A tryptophan in one of the target's loops, offering a broad aromatic face, is the landmark of this site. The target is a SnoaL-like domain-containing protein from Bacteroidota, possibly one domain of a longer chain, and the binder is a helical miniprotein of 70 residues. All structures and binding effects here are computed rather than measured, and may be mistaken.

Target sequence: MTNDKFRIVFEKYLDAFAKESPAEQEQLLNSSVAEDVIFTNPGVDGRGRSSLLAHATGFQKKFPGGYFRVNWFRQQHGQLLSEWTQYDQQGQALFTAHSYGRLNEDGLLIHLAGFWADGAV

Starting binder: SGFADEARAFFERSDDPQAIIEVFRVVREQIDALRANPSPEGADYLRRLEEAIRAAQRRLFELGGDSRPA

Co-folded model of the target and the binder:
């Protein structure tokens, strides 16, 4: 998979959190993460695309109209490292974080790990 | 100066992300204004506003961290 395709898949994953309807979120996750994806961040340690869909739905309930933008993206050997910023509906930058990801041979994310510290800006 | 302390206390106790974001925006506007016209007299107040912003970010993480992307 080319570098552009890895970034596109990761951005689809992030965009799933920005959609208001669970059906749109599910469509994006179906094309970006594996059914048995492992995902972790400081507050969660979960598994499965359906569990990840529930997280994305929960995000829109807590942050209506919120979205994410990639600041930089690197990849090597089927692994990615990225920095992204969370924005509110009006475009206010709220939070910046980092993700590690690993893709399978079909180009879907099979492992996602989010990293941030208290007060990261 | 009282505003920065009140904002920080609100951020640390609020359970409402939208209310936090609204106050965050007001604090951000004041930070932007102070950075656009820096002075020795405003430096401590700016530092306290920046600390309030970090408190807001921590609280938003606590309230929504398990709902964010990995």
């Amino acid at each position: 998979m080319t570098n552009d395709k890895f970034r596109i898949v990761f951005e689809k994953y992030l965009d799933a959190f920005a959609k208001e309807s669970p059906a749109e979120q599910e469509q994006l996750l179906n094309s970006s993460v594996a059914e048995d994806v492992i995902f972790t961040n400081p507050g969660v340690d979960g598994r499965g695309r359906s569990s990840l869909l529930a997280h994305a739905t929960g995000f829109q309930k807590k942050f209506p109209g919120g979205y994410f933008r990639v600041n930089w993206f690197r990849q090597q050997h089927g692994q990615l490292l990225s920095e992204w910023t969370q924005y509110d509906q009006q475009g206010q930058a709220l939070f910046t974080a980092h993700s590690y990801g690993r893709l399978n041979e079909d180009g879907l994310l099979i492992h996602l790990a989010g990293f941030w510290a208290d007060g990261a800006v | 100066s009282g505003f920065a302390d009140e904002a920080r206390a609100f951020f640390e106790r609020s359970d409402d992300p939208q209310a936090i974001i609204e106050v965050f925006r007001v604090v951000r506007e004041q930070i932007d204004a102070l950075r656009a016209n820096p002075s020795p007299e405003g430096a401590d107040y700016l530092r306290r506003l920046e600390e309030a912003i970090r408190a807001a970010q921590r609280r938003l993480f606590e309230l929504g961290g398990d709902s964010r992307p990995a």

The binder's second helix lies against the target's Phe63, Asp88 and Leu94, and its third helix reaches that tryptophan, Trp116. Its tail ends with Pro69 and Ala70 among mostly aromatic and aliphatic target residues. Each mutant carries one substitution and is compared with the working design, the best so far, which is initially the starting binder.

Our calculations indicate that Asp32 to Asn is neutral toward complex formation. Neither side chain at this second-helix position makes lasting contact with the target, so removing the charge probably matters little. Nearby, the binder's Arg25 and Arg28 pick up contacts with the target's Gln92 and Ala93, without evident benefit.

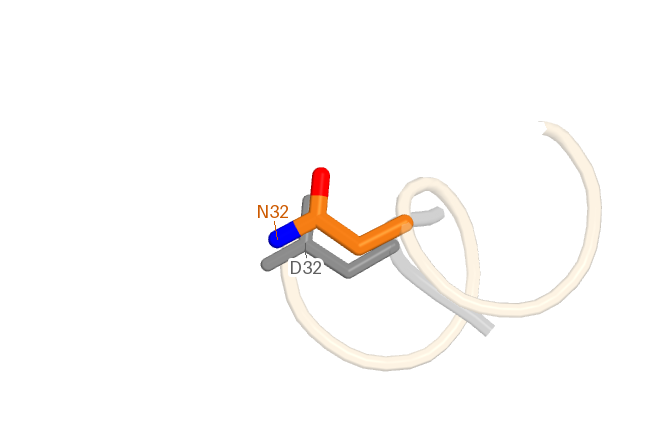
Asp32 to Asn, with the old side chain gray and the new one orange; target residues, blue in these close-ups, are too distant to appear. In every panel, a dashed line is a polar contact in that particular model; the text counts only contacts that most of the models share.

When Arg25 to Gly is applied, predicted binding persists about unchanged. In the second helix, the arginine forms a salt bridge with the target's Asp88 and a hydrogen bond to Gln90, whereas glycine only brushes Gln92. Such polar pairings may be worth little because water competes for both partners.

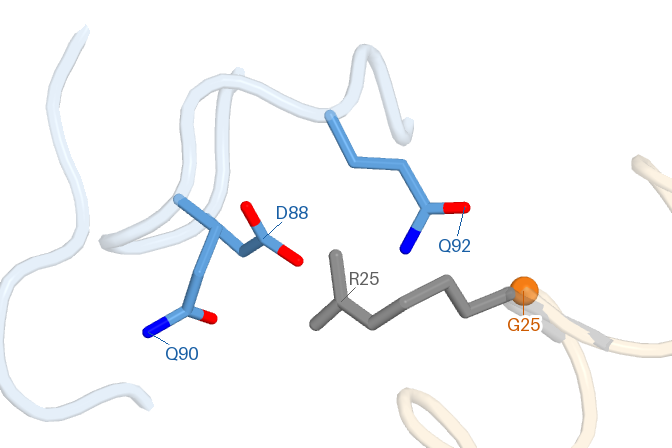
Arg25 to Gly beside the target's Asp88, Gln90 and Gln92.

The Arg54 to Pro mutant is expected to bind on par with the working design. This third-helix arginine only grazes the target's Gly119 and Val121, and proline makes no lasting contact. The binder's Gln57 loses its hydrogen bond to the backbone of the target's Leu94, while the binder's Ala70 gains one to Gly114. Proline usually strains a helix, but no net cost shows here.

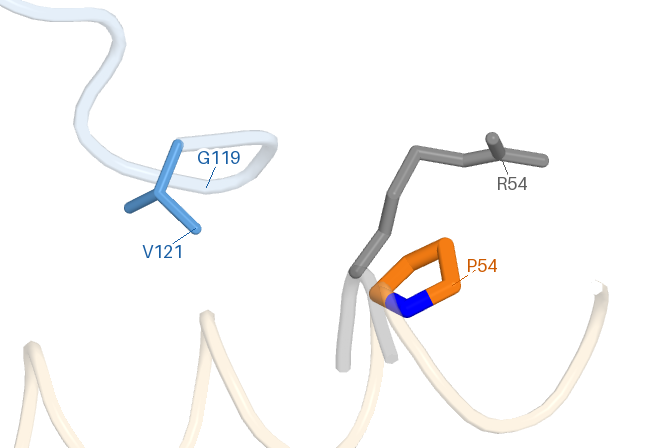
Arg54 to Pro near the target's Gly119 and Val121.

In the Gln57 to Ile mutant, the binder's predicted hold on the target is weaker. From the third helix, glutamine hydrogen-bonds to the backbone of the target's Leu94 and rests against Val121. With isoleucine, the complex cannot be modelled reliably. A branched, nonpolar side chain may be a poor neighbor for that backbone, though losing the bond alone was tolerated in the previous mutant.

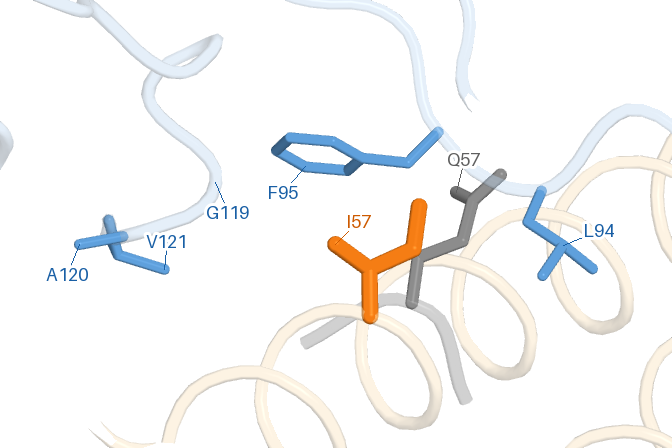
Gln57 to Ile among the target's Leu94, Phe95 and Val121.

Leu63 to Val, late in the third helix, is computed to neither favor nor disfavor the complex. Both residues hydrogen-bond to the target's Lys62 through their own backbone, which probably explains why the side chain can shrink. Elsewhere, the binder's Ala70 gains the bond to Gly114, and its Gln57 leaves Val121.

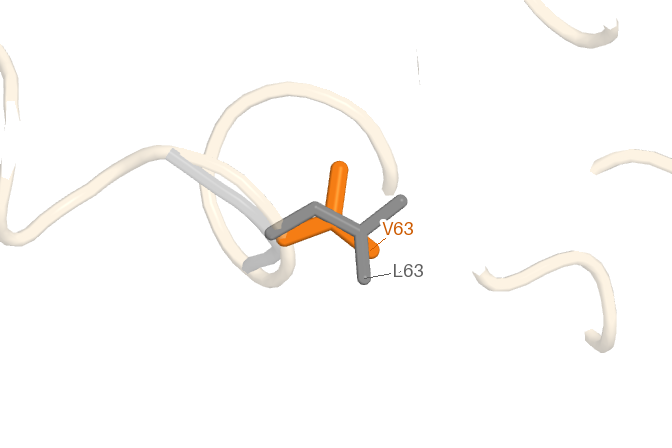
Leu63 to Val, with no target residue near enough to be drawn.

With Ile21 to Tyr, contact with the target is predicted to weaken. The isoleucine projects from the second helix and nestles among the target's Phe63, Asp88 and Leu94. The mutant has no dependable placement on the target, so its contacts are unknown, but a long ring tipped with a hydroxyl plausibly overfills this space.

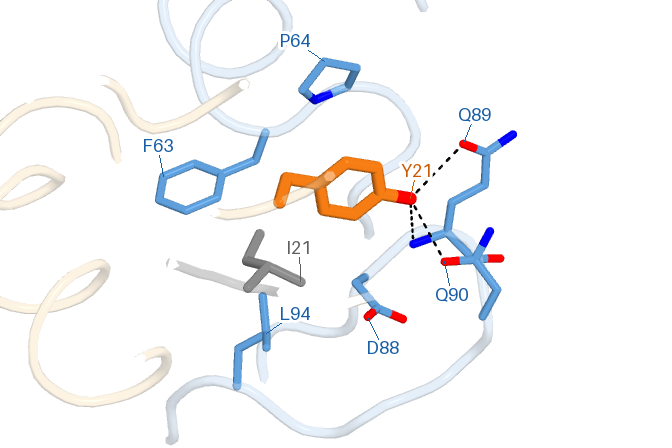
Ile21 to Tyr, with the target's Phe63, Asp88 and Leu94 among its neighbors.

Gly65 to Tyr is expected to leave binding about where it is. This tail glycine skims the target's Asn41 and Trp116, while tyrosine lies against Pro42 and Gly43 and hydrogen-bonds to the Pro42 backbone. The tail gains further backbone bonds, but the binder's Phe24 and Gln57 both let go of the target's Leu94. Gains in one region seem to be offset in another.

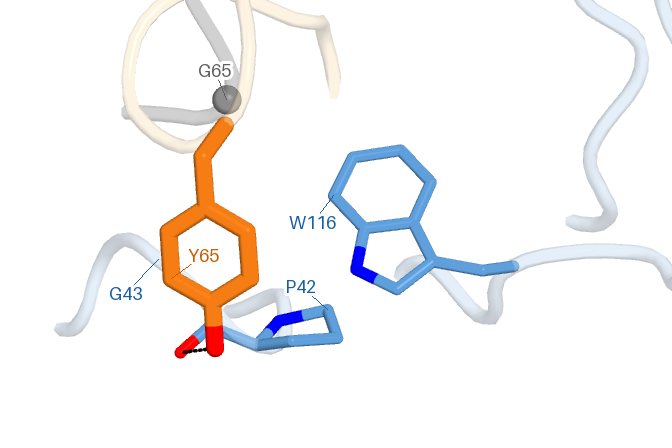
Gly65 to Tyr beside the target's Pro42, Gly43 and Trp116.

The predicted hold of the Phe61 to Leu mutant is far stronger. In the third helix, phenylalanine meets only the target's Trp116, whereas leucine fits against both Phe95 and Trp116. The binder's Arg68 also gains contact with the target's Phe59, and the Ala70 bond to Gly114 appears, as it has in neutral mutants. The likely lesson is shape: a smaller, flexible hydrocarbon can settle against two rings more readily than a rigid third ring. This mutant becomes the working design.

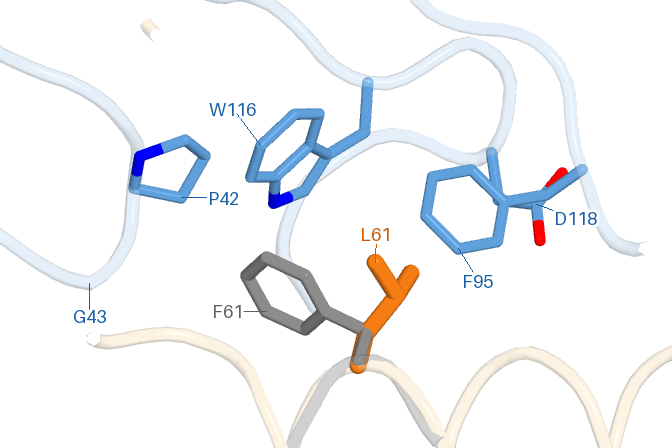
Phe61 to Leu near the target's Phe95 and Trp116.

Our calculations indicate that Phe24 to Tyr disfavors complex formation. Both rings, in the second helix, lie against the target's Gln92 and Leu94, and tyrosine adds a hydrogen bond to the Leu94 backbone. The contacts alone do not explain the loss, although stripping water from the hydroxyl may cost more than the new bond returns. Phenylalanine stays.

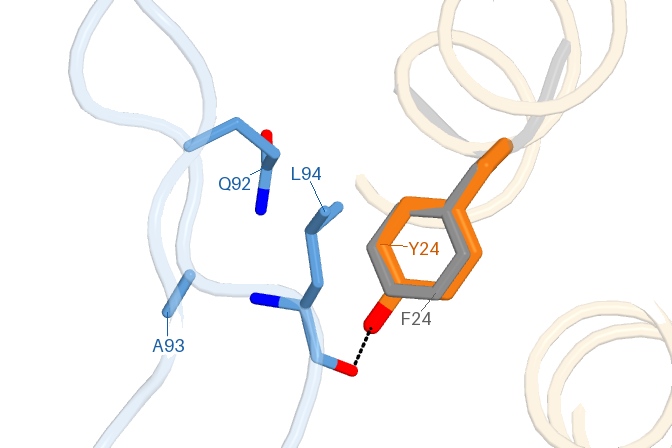
Phe24 to Tyr alongside the target's Gln92, Ala93 and Leu94.

When Arg68 to Val is applied, binding is expected to strengthen. This tail arginine touches the target's Phe59, Phe63, Phe95 and Trp116 and hydrogen-bonds to Gln86. Valine retains only Phe59 and Trp116, along with the backbone bonds to Asn41 and His55 that both residues make. Why should fewer contacts help? Perhaps a long, charged side chain is costly to confine among aromatic rings, while valine also suits an extended backbone. The working design now carries Leu61 and Val68.

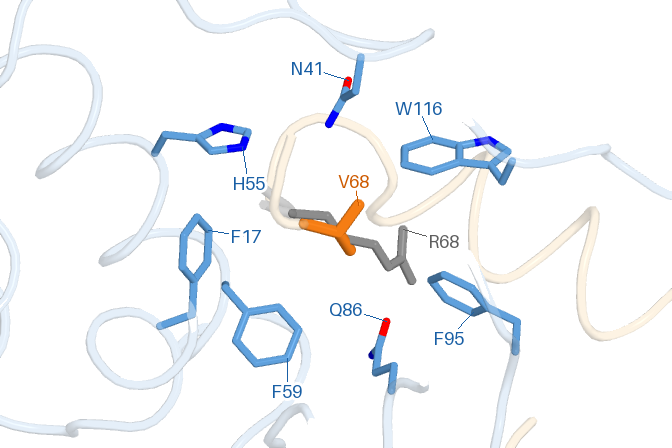
Arg68 to Val, surrounded by target residues including Phe59, Gln86, Phe95 and Trp116.

The Asp32 to Asn mutant of this updated design is predicted to bind on par with it. The position still has no persistent partner on the target, and the binder's Arg25 again gains a contact with the target's Gln92 to no apparent effect. Aspartate remains.

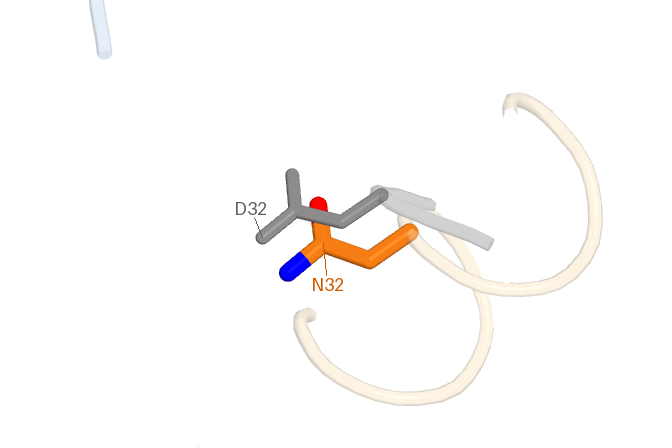
Asp32 to Asn, with no target residue within drawing distance.

In the Gly64 to Ala mutant, the modelled hold is essentially unchanged. Glycine, at the end of the third helix, lightly touches the target's Lys62 and Phe63; alanine makes a backbone hydrogen bond to the former and leans on the latter. The tail rearranges, with the binder's Asp66 trading its salt bridge to Lys62 for contacts with Val44 and His55, and Val68 and Ala70 losing some packing. These changes appear to cancel.

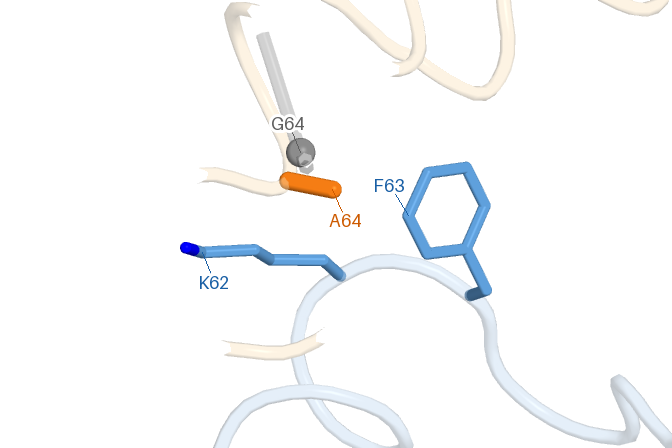
Gly64 to Ala next to the target's Lys62 and Phe63.

Arg28 to Asn is calculated to be neutral toward complex formation. Both polar side chains at this second-helix position make only glancing contact with the target's Gln92, so the arginine's charge seems to contribute little.

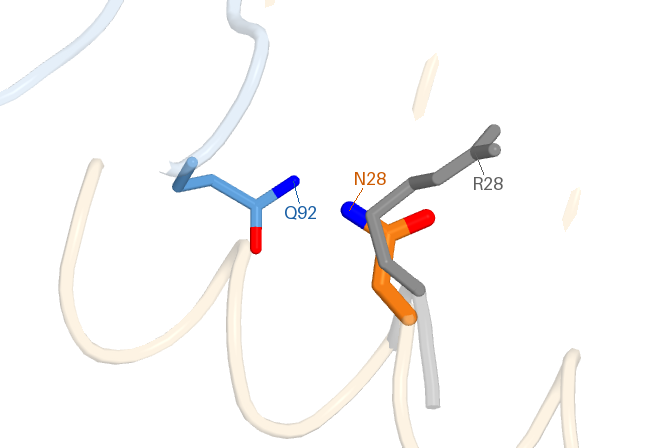
Arg28 to Asn near the target's Gln92.

With Gln57 to Glu, computed binding weakens sharply. Glutamate keeps the contact that glutamine now makes with the target's Phe95 but loses the hydrogen bond to the Leu94 backbone, and the binder's Ala70 slips off Ala113. The shapes are nearly identical, so chemistry is the likely cause: glutamate cannot donate a hydrogen bond, and it brings a charge into largely nonpolar surroundings. Together with the isoleucine result, this suggests a need for a polar but uncharged side chain.

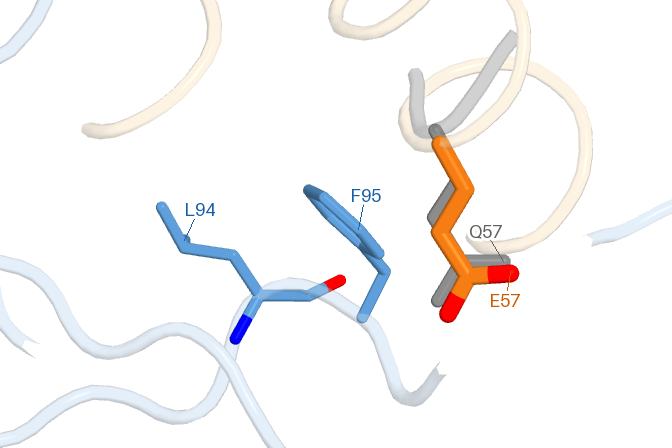
Gln57 to Glu beside the target's Leu94 and Phe95.

The Arg28 to Met mutant is predicted to bind more strongly than the working design. Methionine lies against the target's Gln92, which arginine hardly reaches, and the binder's Gln18 and Arg25 gain contacts with Pro64 and Gln92, respectively. Since asparagine also removes the charge without helping, the benefit probably comes from a long, nonpolar side chain that can cover Gln92. Met28 joins Leu61 and Val68 in the working design.

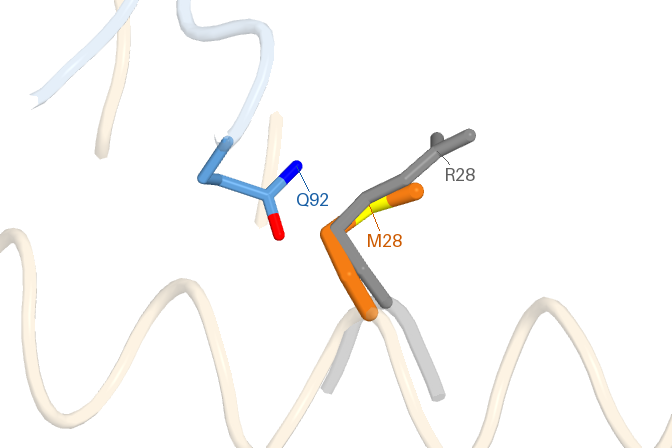
Arg28 to Met beside the target's Gln92.

When Gly64 to Ala is made in this background, the predicted hold is far weaker. Glycine still just skims the target's Lys62 and Phe63, but the alanine mutant yields no trustworthy arrangement of the complex. The same substitution was neutral before Met28 arrived, and the contacts do not explain the difference. Tolerance in one design need not carry over to the next, and glycine is kept.

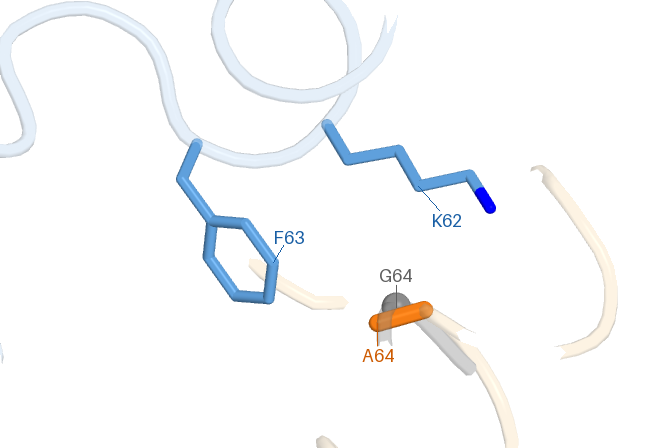
Gly64 to Ala, laid onto the earlier design's pose, near the target's Lys62 and Phe63.

Our calculations indicate that Val26 to Pro makes little difference to complex formation. Neither residue at this second-helix position stays in touch with the target. Elsewhere, the binder's Arg58 gains a salt bridge to the target's Asp118, and Val68 a backbone bond to His55, without net benefit. Valine is retained.

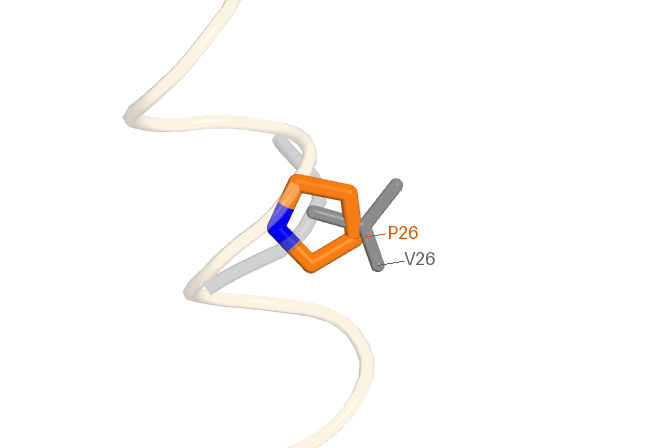
Val26 to Pro, with no target residue close enough to show.

The best design overall therefore combines Phe61 to Leu, Arg68 to Val and Arg28 to Met. It is predicted to bind far better than the starting binder, and its interface is modelled with confidence.

Final binder: SGFADEARAFFERSDDPQAIIEVFRVVMEQIDALRANPSPEGADYLRRLEEAIRAAQRRLLELGGDSVPA

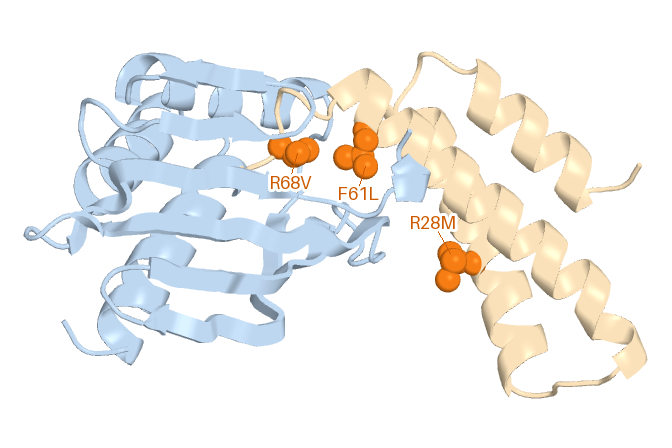
The final complex, with the target pale blue, the binder pale orange and the side chains that differ from the start as orange spheres.

For this target, the predictions favor modestly sized nonpolar side chains against its aromatic rings: leucine at binder position 61, meeting Phe95 and Trp116, and valine at 68, meeting Phe59 and Trp116. Along the second helix they favor isoleucine at 21, beside the target's Phe63 and Leu94, with phenylalanine at 24 and methionine at 28 covering Gln92. Position 57 does best with glutamine, a neutral partner for the target's Leu94 backbone. The binder's Pro69 sits among the target's Tyr13, Phe17 and Trp84, and its Ala70 makes backbone bonds to Tyr13, Ser99 and Gly114, though neither position was varied.

The predictions argue against tyrosine at binder positions 21 and 24, isoleucine or glutamate at 57, and a return to phenylalanine at 61 or arginine at 68. Glycine is the safer choice at 64. Positions 25, 26, 32, 54, 63 and 65 tolerate the substitutions tried, and an added hydrogen bond or salt bridge is, by itself, a poor guide to better predicted binding.